# Editing a minibinder against a Treponema nucleotidyltransferase domain

The starting design was a 66-residue minibinder with two helices joined by a long loop, set against a nucleotidyltransferase domain-containing protein from Treponema succinifaciens. Nothing was tested at the bench: all structures and effects on binding are a model's predictions.

Target sequence: MKEKVITKEIQQELEEITKSILSVVSVKEIFLFGSYANGTPSENSDFDIYVVIPDNTMRPLDAMTKINIAVSKNQKRPVDILVGSQSDFKKRSSLPYIEKEVFNKGIKIYA

Starting design: MESELERLLRQNYRNTFKYFYYRYPPPDPDLDPDLDPDKFFDPELLERFRRAYREQARAIREAMAQ

This is the structural model for those sequences.
Amino acid sequence: MKEKVITKEIQQELEEITKSILSVVSVKEIFLFGSYANGTPSENSDFDIYVVIPDNTMRPLDAMTKINIAVSKNQKRPVDILVGSQSDFKKRSSLPYIEKEVFNKGIKIYA
Amino acid sequence: MESELERLLRQNYRNTFKYFYYRYPPPDPDLDPDLDPDKFFDPELLERFRRAYREQARAIREAMAQ
Repeated sequence: MKEKVITKEIQQELEEITKSILSVVSVKEIFLFGSYANGTPSENSDFDIYVVIPDNTMRPLDAMTKINIAVSKNQKRPVDILVGSQSDFKKRSSLPYIEKEVFNKGIKIYA
Repeated sequence: MESELERLLRQNYRNTFKYFYYRYPPPDPDLDPDLDPDKFFDPELLERFRRAYREQARAIREAMAQ
């Protein structure tokens, strides 16, 4: 049911984004969250992507920049990237932060 | 028509804003309309946001110049 909003075309776009991310940073998990994960996308919905990176490899903001550059080459719609370390993600996923929504409602598109 | 550099800098601004915005308040699905850091960030957070954005924008310009 939840994947009914993920069409073949959307799945292809997400696979391209995933390839781009993996090409520039080490990754533990990638989640799709926001409107597509909640089943409420509009025609112009951005992709909301959360990337979990290993601890002690790179500052999340630096990873965000590398990912934005890589993803921009082939993206077909606006893509919003958030990055967190694995330990931060675990800690914040049980507290009232965005990571709680990502953990509970996000669609894992890479692991 | 927006150049590739302009688009990337705008996307970087949005992502950096959301990084700091989501660190404190709960998610707001209507976040996009103005992305005004003066409206949402106190002075300390505003300085961290601006420093991060400038740092990332410089890296983007350097990468695109290559």

The binder's first helix made most of the contacts. Its L8 lay against target I69 and S72, Q11 and N15 supplied hydrogen bonds, and R14 and K18 paired with target D80. Further along, binder Y19, F20 and Y22 covered a nonpolar stretch formed by target L61, M64, L82 and I98. From the second helix, Q56 and I60 reached target L61, T65 and I69.

Each design was compared with the parent sequence, the best one up to that point. All edits were to the binder.

## 1. N12→L

N12, in the first helix, only grazed target T65 and N68. The edited design outperformed the parent sequence in silico and replaced it. Leucine made the same marginal contacts, while binder P25 settled against target Y97. A nonpolar side chain may be easier to shield from water here, but the contacts offered no clear explanation.

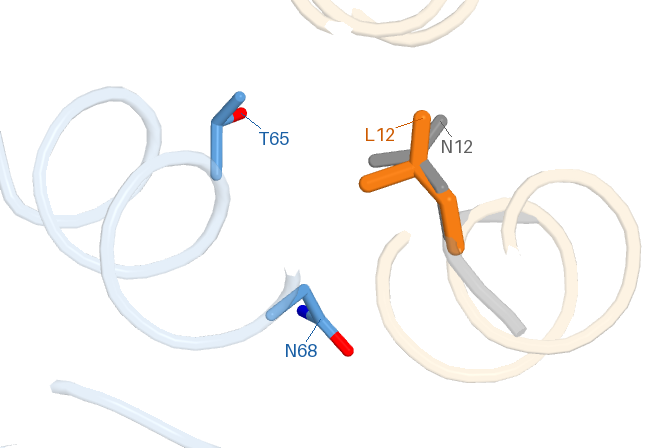
N12→L beside target T65 and N68, with the old side chain in gray, the new one in orange and target residues in blue. The close-ups each come from a single predicted structure, whose polar contacts are dashed; the description keeps to bonds found in a majority of the models.

## 2. E55→D + A59→G

In the second helix, E55 formed a salt bridge with target R59, and A59 brushed target T65. The pair was predicted to destabilize the complex and was dropped. Neither replacement kept a steady contact. Aspartate may have been too short for the bridge, and glycine tends to loosen helices; either could have been responsible.

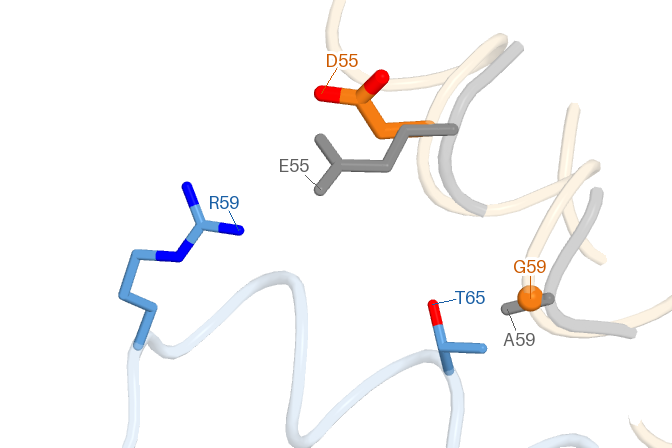
E55→D + A59→G, shown with target R59 and T65.

## 3. L8→Y + R23→V

Both positions lay in the first helix. L8 rested on target N68 and I69, while R23 hydrogen-bonded through its backbone to target R92, despite their like charges. This design underperformed badly in silico and was discarded. The model could not place it on the target with confidence. Tyrosine may have been too bulky, but the valine's share is unknown.

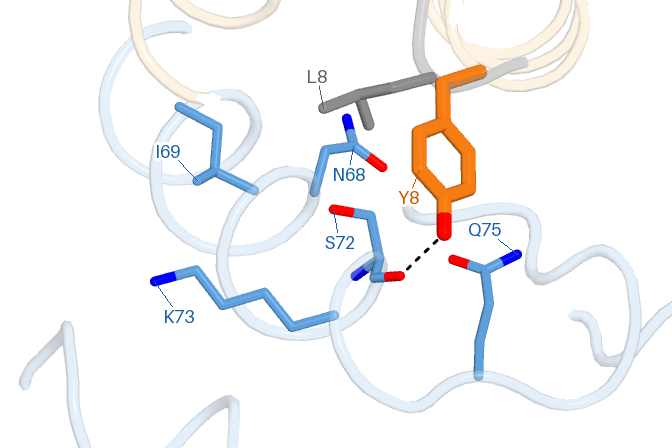
L8→Y with target N68, I69, S72, K73 and Q75.

## 4. Y22→I

Y22, late in the first helix, covered target L82 and I98 and made a backbone hydrogen bond to target R92. The edit was predicted to destabilize the complex severely and was not kept. Isoleucine still reached both nonpolar residues, but the hydrogen bond disappeared, and binder R14 and K18 no longer lay against target D80. The broad aromatic ring probably seated the helix in a way that a shorter, branched side chain could not.

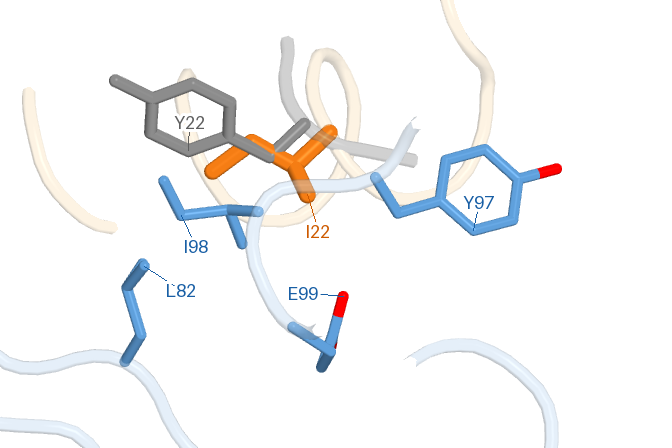
Y22→I among target L82, Y97, I98 and E99.

## 5. I60→W + A63→T

Near the end of the second helix, I60 contacted target T65 and I69, and A63 skimmed the same I69. In silico, the design fell far short of the parent sequence, which was retained. Both new residues touched target I69, but binder L8 lost its hold on target N68 and I69, and binder Q11 lost a hydrogen bond. The combined bulk may have pushed the first helix aside.

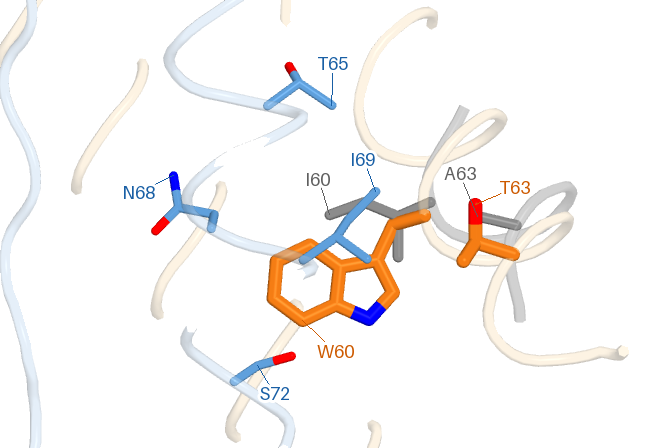
W60 and T63, from I60→W + A63→T, near target T65, N68, I69 and S72.

## 6. I60→V

This edit removed one carbon from the isoleucine that spanned target T65 and I69. It was predicted to stabilize the complex and was carried forward. Valine kept only the I69 contact, while binder L12 closed in on target N68. Together with design 5, this suggested that a compact residue here leaves the first helix room to settle.

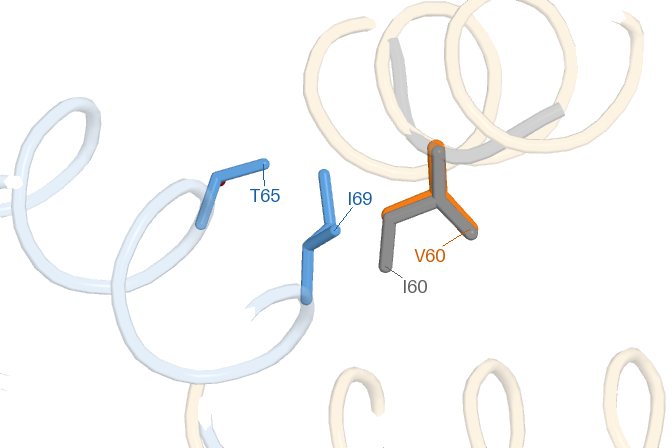
I60→V next to target T65 and I69.

## 7. Y19→R + Y24→F

Y19, in the first helix, lay on target P60 and L61; Y24, in the loop, had little more than a touch of target R92 and Y97. The design was set aside after underperforming by a wide margin in silico. F24 reached target E101, but R19 gave up the nonpolar contacts and sat near target R92. Binder Y22 and R23 also lost their hydrogen bonds to that arginine. Charge repulsion was a plausible cause, though the edits were not separated.

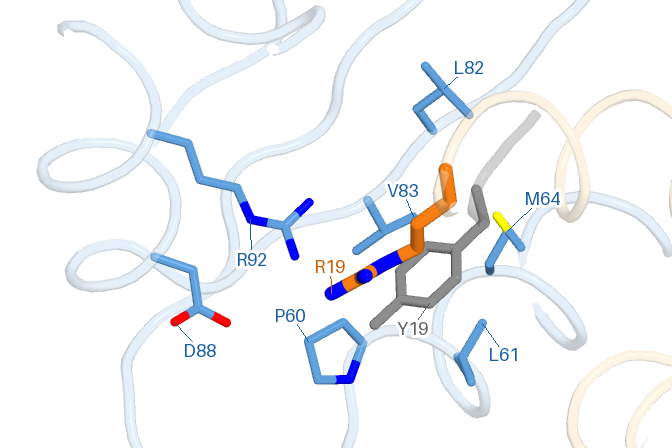
Y19→R with target P60, L61, M64, L82, V83, D88 and R92.

## 8. E4→L + Q56→R

E4, at the start of the first helix, had no lasting contact. Q56, in the second, leaned on target L61 and hydrogen-bonded to its backbone and to target T65. Predicted to stabilize the complex, this pair entered the parent sequence. L4 added a contact with target S72. R56 stayed on target L61 and formed a salt bridge with target D62, albeit near the positive target R59. Binder L12 shifted from target N68 to M64. The added packing, the charge pair or both may have helped.

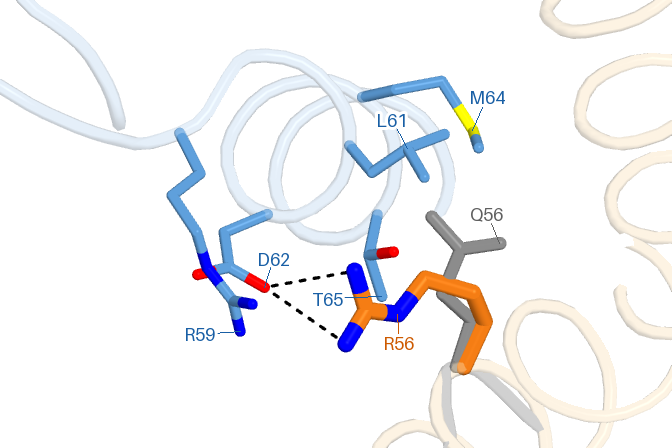
Q56→R alongside target R59, L61, D62, M64 and T65.

## 9. L8→S + K18→R

In the first helix, L8 now nestled against target N68, I69 and S72, and K18 formed a salt bridge with target D80. The design underperformed in silico and was not adopted. S8 offered just a backbone hydrogen bond to target N68. R18 lay against target D80 and L82 but switched its bridge to target D48. Lost leucine packing was a possible cause, although this pair alone could not show it.

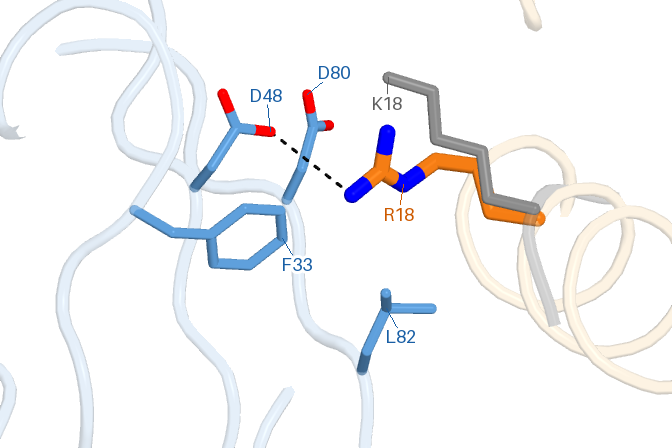
K18→R with target F33, D48, D80 and L82.

## 10. L8→V + N15→S

L8 had those same three partners. N15, midway along the helix, touched target M64, D80 and I81 and hydrogen-bonded to target N68 and the I81 backbone. The model predicted a destabilized complex, so the parent sequence stood. V8 reached only target I69, and S15 kept both hydrogen bonds but packed against target M64 alone. The two shorter side chains probably filled the interface less well.

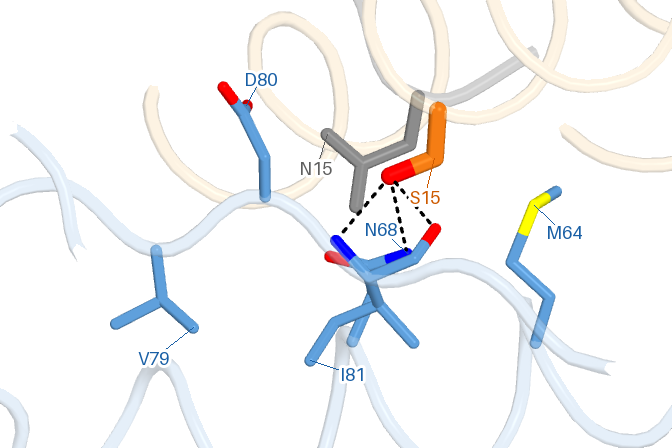
N15→S near target M64, N68, V79, D80 and I81.

## 11. T16→I

T16, in the first helix, was only just in contact with target M64. The design performed about level with the parent sequence in silico and was not carried forward. Isoleucine reached target L61, but binder L12 and P25 lost their contacts with target M64 and Y97, respectively. The gains and losses may have cancelled.

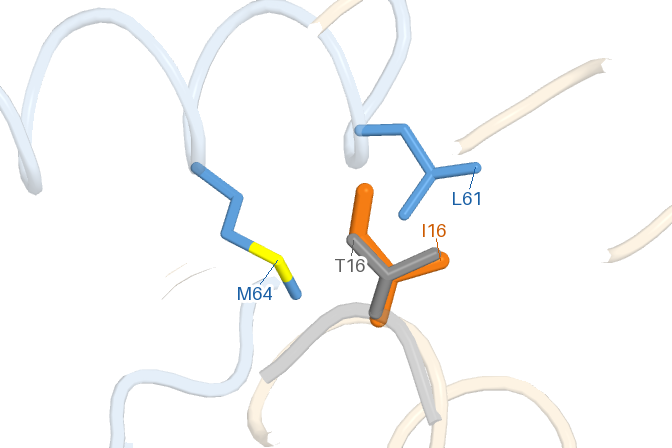
T16→I beside target L61 and M64.

## 12. R7→N + A52→L

R7, in the first helix, glanced off target S72, and A52, in the second, came just within reach of target L61. A large destabilization was predicted, and neither edit was kept. N7 had no steady partner, while L52 pressed against target L61. Binder Q11, L12 and R14 each lost a contact, so the larger leucine may have shifted the binder, although the loss of arginine could also have mattered.

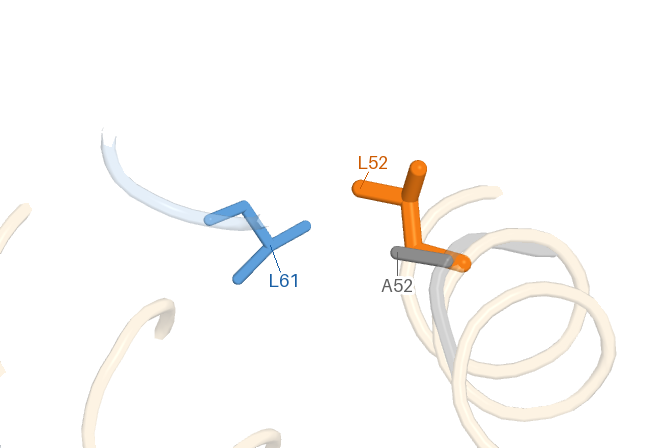
A52→L and target L61.

## 13. R14→E + T16→D

Within the first helix, R14 lay along target D80 in a salt bridge, and T16 grazed target M64. This design underperformed heavily in silico and was abandoned. No reliable bound arrangement emerged. Glutamate would have faced a like charge at target D80, and aspartate would have put a charge beside nonpolar surface; either could have disrupted docking.

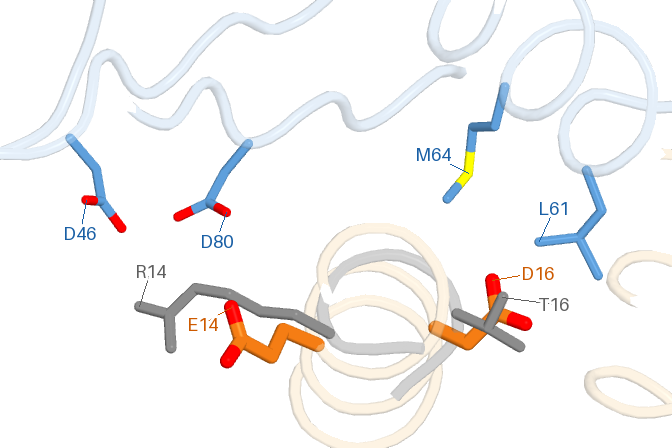
R14→E + T16→D, drawn with target D46, L61, M64 and D80.

## 14. L8→S

Here the leucine contacting target N68, I69 and S72 was changed alone. The edit was predicted to destabilize the complex, leaving the parent sequence in place. Serine hydrogen-bonded to target S72 and, through its backbone, to target N68, but these bonds apparently could not replace leucine's packing. This edit could therefore have accounted for design 9, leaving the effect of K18→R unresolved.

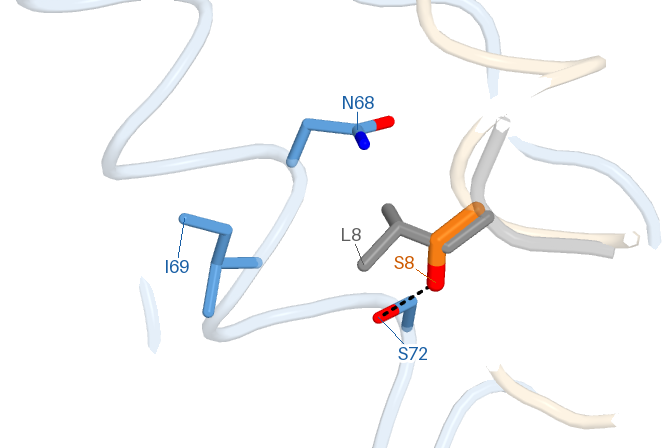
L8→S against target N68, I69 and S72.

## 15. P27→A + R48→E

Neither P27, in the loop, nor R48, in the second helix, had a steady target contact in the parent sequence. The design outperformed that sequence in silico, and both edits were kept. The new residues also stayed clear of the target. Elsewhere, binder K18 added a salt bridge with target D48 and binder L31 reached target E101, while binder R23 lost a backbone hydrogen bond. Altered loop shape or overall charge may have contributed, but no direct contact explained the gain.

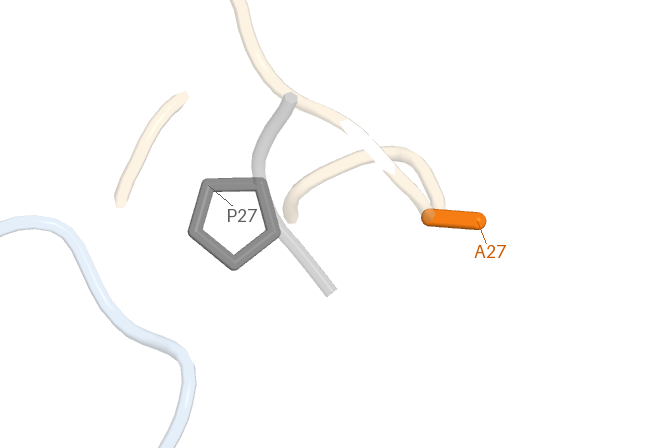
P27→A, with the old binder laid onto the new pose and no target residue close enough to draw.

## 16. Q11→K

Q11, in the first helix, hydrogen-bonded to target N68, Q75 and the backbone of V79, against which it also rested. Lysine underperformed glutamine in silico and was not retained. It made only faint contact with target Q75, P78 and V79. An amide both donates and accepts hydrogen bonds, whereas lysine only donates, which probably explained the lost network.

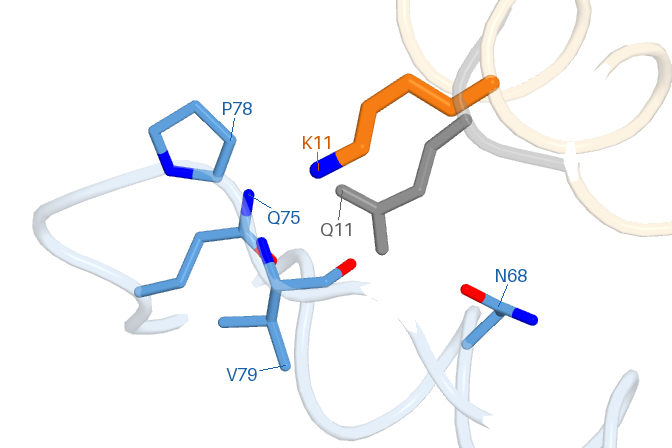
Q11→K with target N68, Q75, P78 and V79.

## The resulting binder and what the target favors

Design 15 was the best overall, combining E4→L + N12→L + P27→A + R48→E + Q56→R + I60→V. It far outperformed the starting design in silico, and its interface was predicted with confidence.

Final sequence: MESLLERLLRQLYRNTFKYFYYRYPPADPDLDPDLDPDKFFDPELLEEFRRAYRERARAVREAMAQ

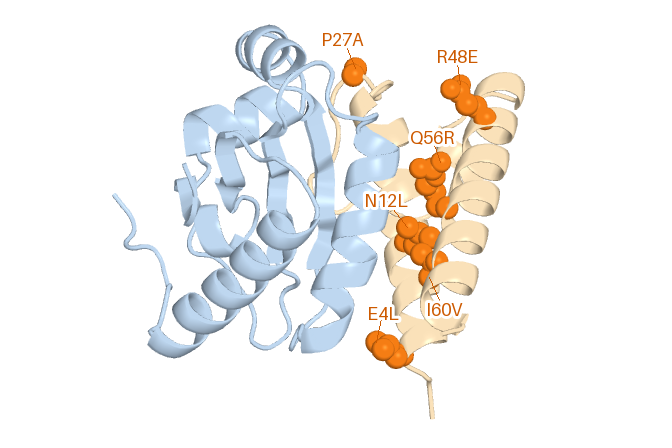
The final complex, with the target in pale blue, the binder in pale orange and side chains that differ from the start as orange spheres.

The predictions favored an interface carried by the binder's first helix. They preferred leucine at binder position 8 against target I69, leucine at 12, glutamine at 11 for its hydrogen bonds, and tyrosine at 22 over target L82 and I98. With less certainty, since these were only changed in pairs, they supported asparagine at binder position 15, tyrosine at 19 on target L61, and positive side chains at 14 and 18 facing target D80.

In the second helix, the model favored a compact valine at binder position 60. Arginine at 56, beside target D62, was favored jointly with leucine at 4. The predictions argued against shrinking binder L8 or Y22, and suggested avoiding acidic residues opposite target D80, extra positive charge near target R92, and added bulk at binder positions 52, 60 and 63.